The target was an AMP-binding enzyme from Bacillus.

Target sequence: QIKIRGYRVELGEVSNQLLEHKNVQQAVVIDQVDSNGKKFLCAYIVVDDEKVMGSIREYLAQKLPEYMIPQYFVKLEKLPLTPNGKIDRKVLPEPKLIEDDKSLN

Starting binder: GENMVLELQLPLKDESQIPLVEKFGLDYLRNKGFNIDDLRFSFEPKGSGPDFRARVSVFSKSDLTKNEAEAIADLPAELFKEFRQ

All structures and binding outcomes described here were computed, and none was measured.

## Design 1: position 73

For the binder carrying alanine 73 to glycine, predicted association with the target was on par with the parent (the best design so far), which stayed. In the binder's second helix, Ala73 had rested on target Leu81, while glycine only grazed Leu81 and Lys78. The methyl group apparently contributed little.

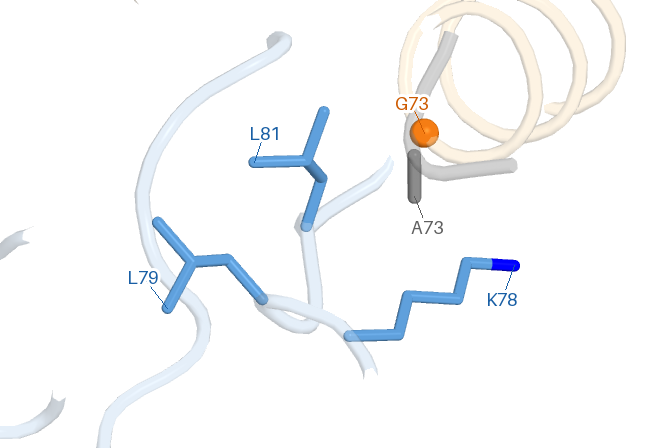
Alanine 73 (gray) to glycine (orange), with target Lys78, Leu79 and Leu81 (blue). Only one of the repeated predictions is pictured each time, with dashes for its possible hydrogen bonds; the discussion ignores those that don't recur across predictions.

## Design 2: position 64

In the leucine 64 to isoleucine variant, the modelled interaction was preserved, and the parent stayed. This loop residue had formed a backbone hydrogen bond with target Pro83, whereas isoleucine just brushed Pro83, Asn84 and Gly85. Losing the bond had no evident cost.

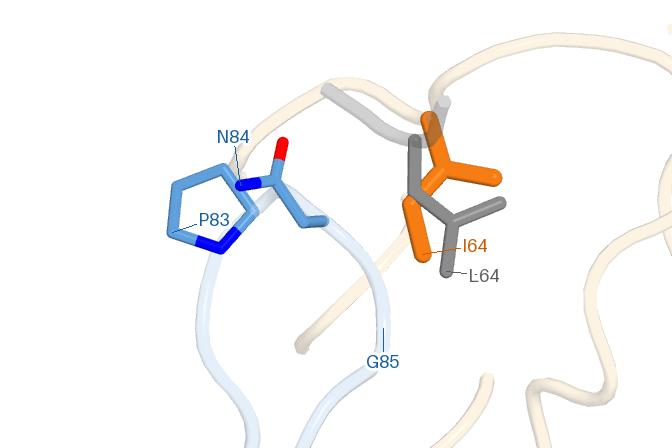
Leucine 64 to isoleucine, with target Pro83, Asn84 and Gly85.

## Design 3: position 7

Carrying glutamate 7 to aspartate, the computed complex appeared as stable as the parent. The shorter side chain on the first strand scarcely reached target Leu19, where glutamate had packed. Binder Arg55 also lost its packing on Leu19 and its salt bridge to target Glu20. The swap was not kept.

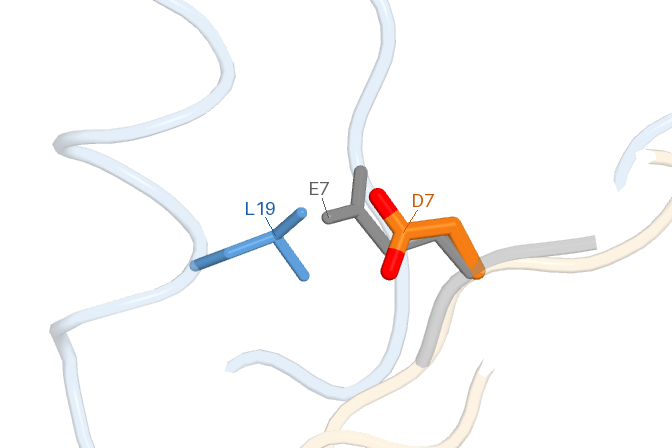
Glutamate 7 to aspartate, with target Leu19.

## Design 4: position 9

Swapping glutamine 9 to asparagine was predicted to improve binding, and this design became the parent. On the first strand, Gln9 had packed against target Leu19 and hydrogen-bonded to its backbone. Asparagine bonded to the backbones of target Leu19, His21 and Val24, kept the backbone pairing with target Gln25, and now packed there. The shorter amide probably sat at a better distance from these backbone groups.

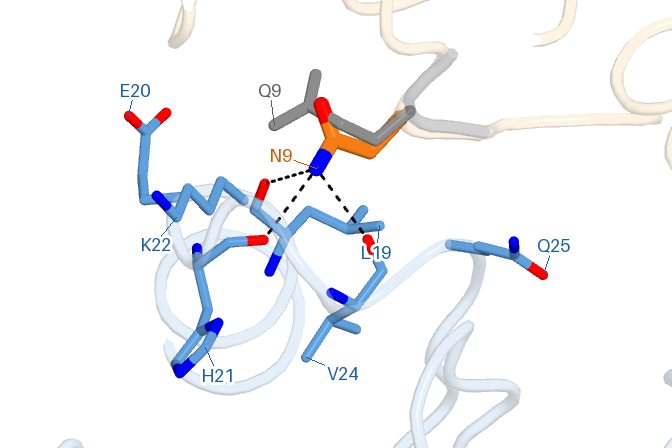
Glutamine 9 to asparagine, with target residues including Leu19, His21, Val24 and Gln25.

## Design 5: positions 64 and 82

What leucine 64 to phenylalanine and glutamate 82 to arginine did to predicted binding was strengthen it, and both were kept. In this parent, Leu64 only skimmed target Pro83 and Gly85. Phenylalanine packed against both and made a backbone hydrogen bond with Pro83, while binder Asp63 gained packing and a hydrogen bond with target Asn84. Position 82, in the second helix, had no lasting contact before or after. Aromatic rings lie well against proline and glycine, a plausible explanation, though neither swap was tested alone.

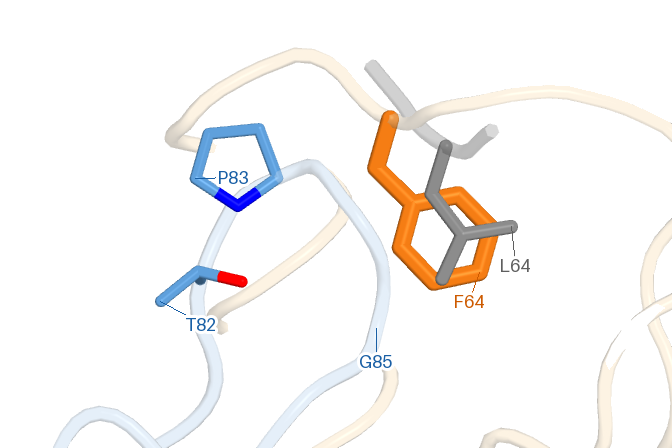
Leucine 64 to phenylalanine, with target Thr82, Pro83 and Gly85.

## Design 6: position 46

For the binder carrying lysine 46 to tyrosine, predicted association was strongly disfavored relative to the parent, which stayed. Tyrosine, on the second strand, traded lysine's salt bridge with target Glu20 for a hydrogen bond to the backbone of target Leu19. The bridges from binder Arg55 to Glu20 and binder Asp51 to target Lys22 also disappeared, and binder Asn9 shifted its packing from target Gln25 to Leu19. Lysine may have supported a wider network of charge pairs.

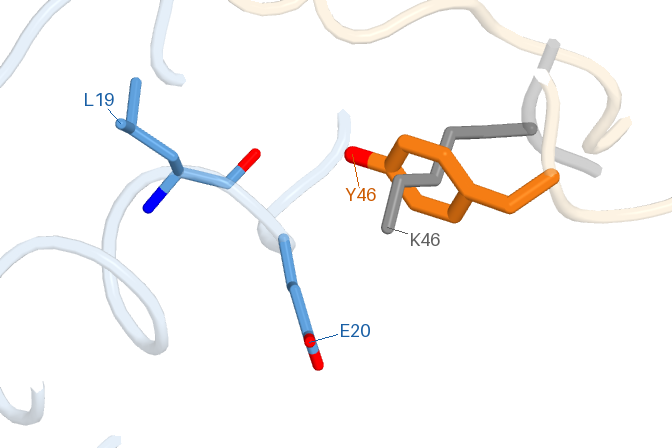
Lysine 46 to tyrosine, with target Leu19 and Glu20.

## Design 7: position 63

In the aspartate 63 to glutamate variant, the computed interaction was preserved, and the parent stayed. The longer loop side chain still lay against target Asn84 but no longer hydrogen-bonded to it, suggesting that this bond was dispensable.

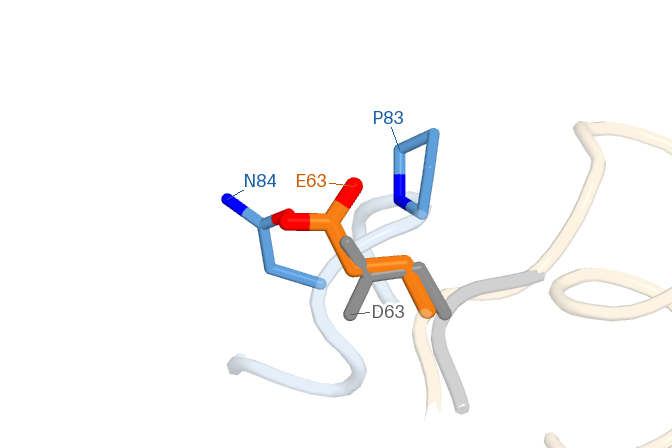
Aspartate 63 to glutamate, with target Pro83 and Asn84.

## Design 8: positions 7 and 8

Carrying glutamate 7 to alanine and leucine 8 to asparagine, the modelled complex appeared far less stable than the parent, and both swaps were dropped. The original first-strand residues had packed against target Leu19 and Gln26, respectively. The variant could not be placed reliably on the target, so there were no new contacts to explain the loss.

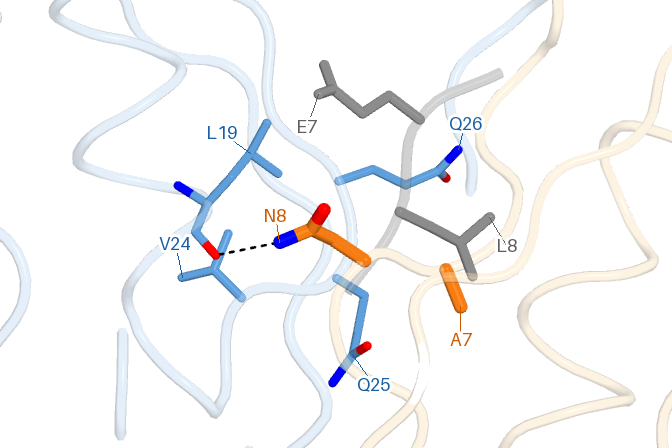
Glutamate 7 to alanine and leucine 8 to asparagine, with target Leu19, Val24, Gln25 and Gln26.

## Design 9: positions 55 and 64

Swapping arginine 55 to lysine and phenylalanine 64 to tryptophan was predicted to compromise binding severely, and neither was kept. From the third strand, Arg55 had hydrogen-bonded to target Asn16, packed against Leu19 and paired with Glu20. Lysine held none of these contacts, whereas tryptophan retained those of phenylalanine. Binder Arg53, Asp63 and Glu70 also lost polar contacts. Arginine's longer reach and broader head may have mattered, although a cost from tryptophan could not be excluded.

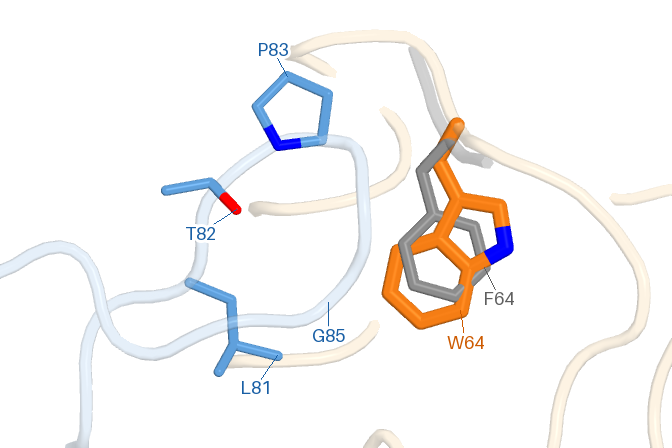
Phenylalanine 64 to tryptophan, with target Leu81, Thr82, Pro83 and Gly85.

## Design 10: positions 18 and 66

The computed effect of isoleucine 18 to phenylalanine and lysine 66 to glutamate was to strengthen binding, and both entered the parent. In the second helix, Glu66 settled against target Pro83, where lysine had made no persistent contact. Position 18, in the first helix, stayed off the interface, and binder Glu70 lost its salt bridge to target Lys78. The new packing may have helped, but neither swap could be credited separately.

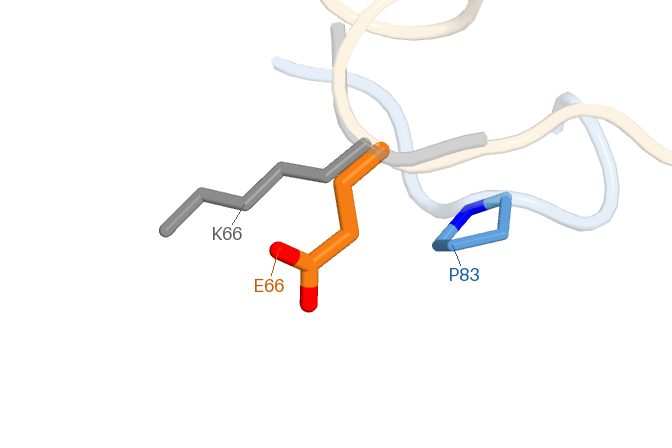
Lysine 66 to glutamate, with target Pro83.

## Design 11: positions 64 and 74

For the binder carrying phenylalanine 64 to tyrosine and aspartate 74 to tryptophan, modelled association was heavily disfavored, and the parent stayed. Tyrosine kept the backbone bond to target Pro83 but lost the packing on Pro83 and Gly85. Tryptophan, in the second helix, replaced a salt bridge to target Lys78 with packing on Glu77 and Lys78. Binder Glu70 regained its bridge to Lys78, while binder Asp63 lost its hydrogen bond. Either swap could have been responsible.

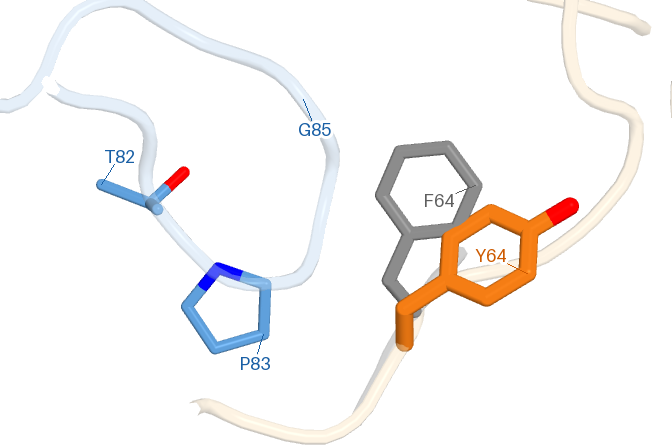
Phenylalanine 64 to tyrosine, with target Thr82, Pro83 and Gly85.

## Design 12: positions 7 and 9

In the variant with glutamate 7 to lysine and asparagine 9 to aspartate, the predicted interaction was greatly weakened, and both swaps were dropped. Lysine still packed against target Leu19 and hydrogen-bonded to Asn16, which binder Arg55 released. Aspartate rested on Leu19 but lost all of asparagine's hydrogen bonds. A carboxylate cannot donate hydrogen bonds to backbone carbonyls, a likely contributor, though it was not tested alone.

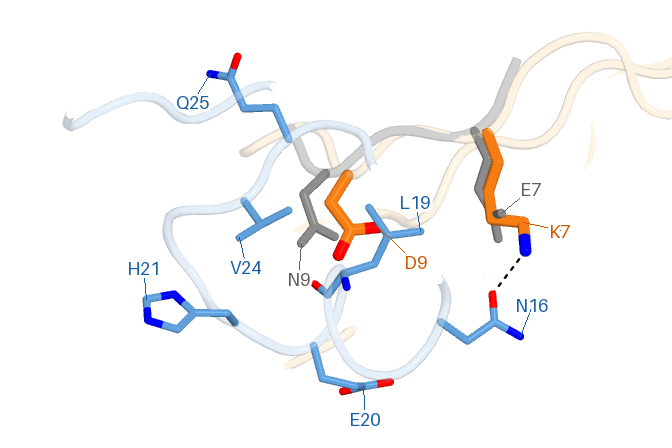
Glutamate 7 to lysine and asparagine 9 to aspartate, with target residues including Asn16, Leu19, His21 and Val24.

## Design 13: position 48

Carrying serine 48 to glutamate, the modelled complex appeared as stable as the parent, which stayed. Neither residue in this binder loop engaged the target consistently, which probably explained the tolerance.

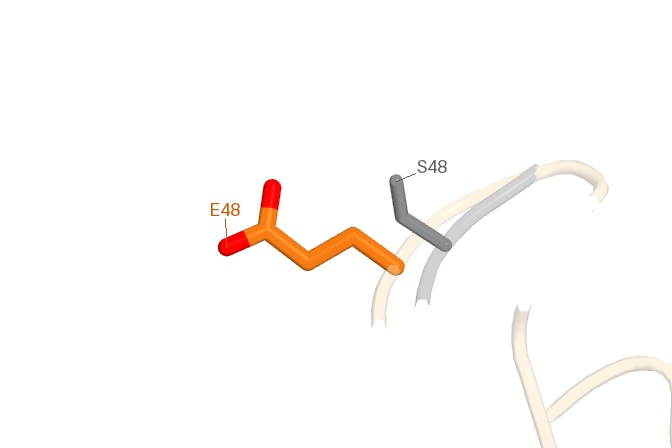
Serine 48 to glutamate, with no target residue near enough to draw.

## Design 14: positions 63 and 74

Swapping aspartate 63 to tyrosine and aspartate 74 to glutamine was predicted to compromise binding, and neither was kept. Tyrosine lost the hydrogen bond to target Asn84 and only grazed that loop, while neutral glutamine gave up the salt bridge to target Lys78. Since the hydrogen bond had seemed dispensable in design 7, a lost negative charge or tyrosine's bulk was a likelier cause.

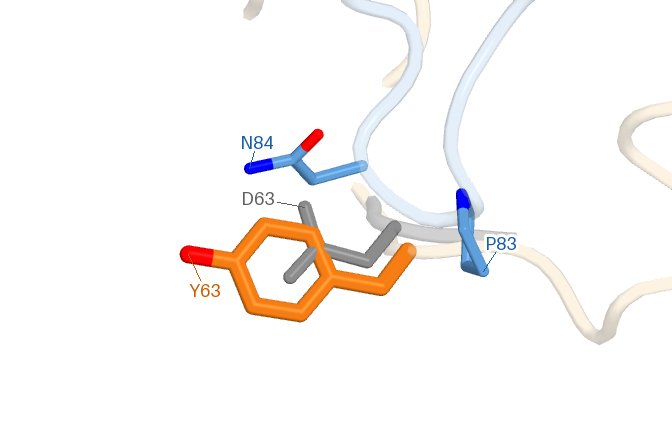
Aspartate 63 to tyrosine, with target Pro83 and Asn84.

## Design 15: positions 8 and 46

What leucine 8 to glycine and lysine 46 to leucine did to computed binding was weaken it sharply, and the parent stayed. Position 8 lightly touched target Gln25 and Gln26 in both versions. Leu46 could not form a salt bridge with target Glu20, and binder Asp51 again lost target Lys22. This echoed design 6, although glycine might also have loosened the first strand.

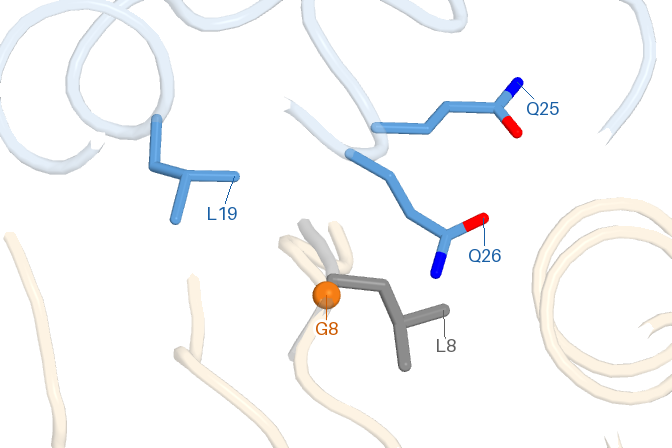
Leucine 8 to glycine, with target Leu19, Gln25 and Gln26.

## Design 16: position 72

For the binder carrying isoleucine 72 to methionine, predicted association was favored over the parent, and the swap was kept. Both side chains packed from the second helix onto target Leu81, and binder Asp63 lost its hydrogen bond to target Asn84, so the contacts did not explain the gain. Flexible, unbranched methionine may have fitted Leu81 more closely.

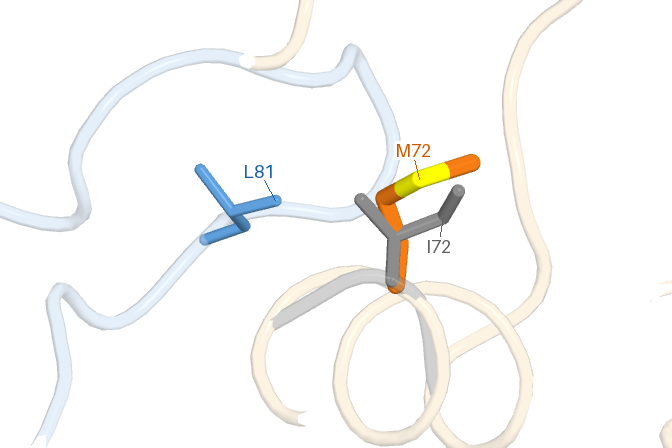
Isoleucine 72 to methionine, with target Leu81.

## Design 17: position 72

In the methionine 72 to glutamate variant, the modelled interaction was greatly weakened, and methionine stayed. Glutamate lost the packing on target Leu81 and found no stable partner, probably because a charged group suited that hydrophobic surface poorly.

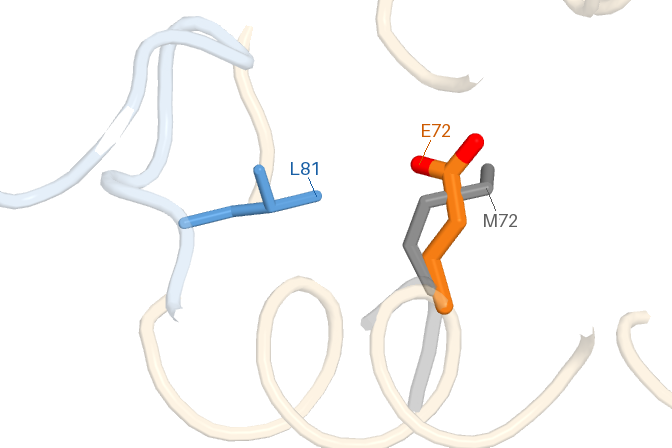
Methionine 72 to glutamate, with target Leu81.

## Final design

Design 16 was the best overall, with a confidently modelled interface and far better predicted binding than the start. It carried glutamine 9 to asparagine, isoleucine 18 to phenylalanine, leucine 64 to phenylalanine, lysine 66 to glutamate, isoleucine 72 to methionine and glutamate 82 to arginine.

Final binder: GENMVLELNLPLKDESQFPLVEKFGLDYLRNKGFNIDDLRFSFEPKGSGPDFRARVSVFSKSDFTENEAEAMADLPAELFKRFRQ

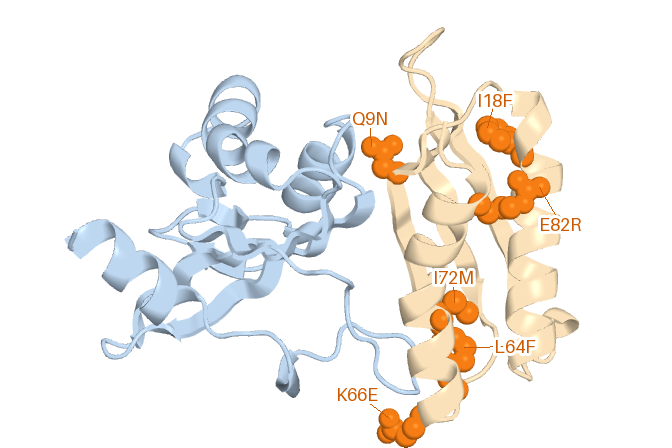
The final complex, with the target pale blue, the binder pale orange and side chains changed from the start as orange spheres.

## What the target wanted

Around target Leu19 to Gln25, the predictions favored precise polar contacts: a short amide at binder position 9 to bond with the target's backbone, and binder Lys46 and Arg55 facing target Glu20, with binder Asp51 opposite target Lys22. Around target Leu81 to Gly85, they favored hydrophobic packing, with methionine at binder position 72 and, on evidence from paired swaps, phenylalanine at 64. Paired swaps also suggested keeping an acid at binder position 74 for target Lys78.

The predictions argued most directly against tyrosine in place of binder Lys46 and glutamate at position 72. Aspartate at 9, lysine at 55, tyrosine at 64 and replacements of binder Leu8 also looked worth avoiding, though each was tried only alongside another swap.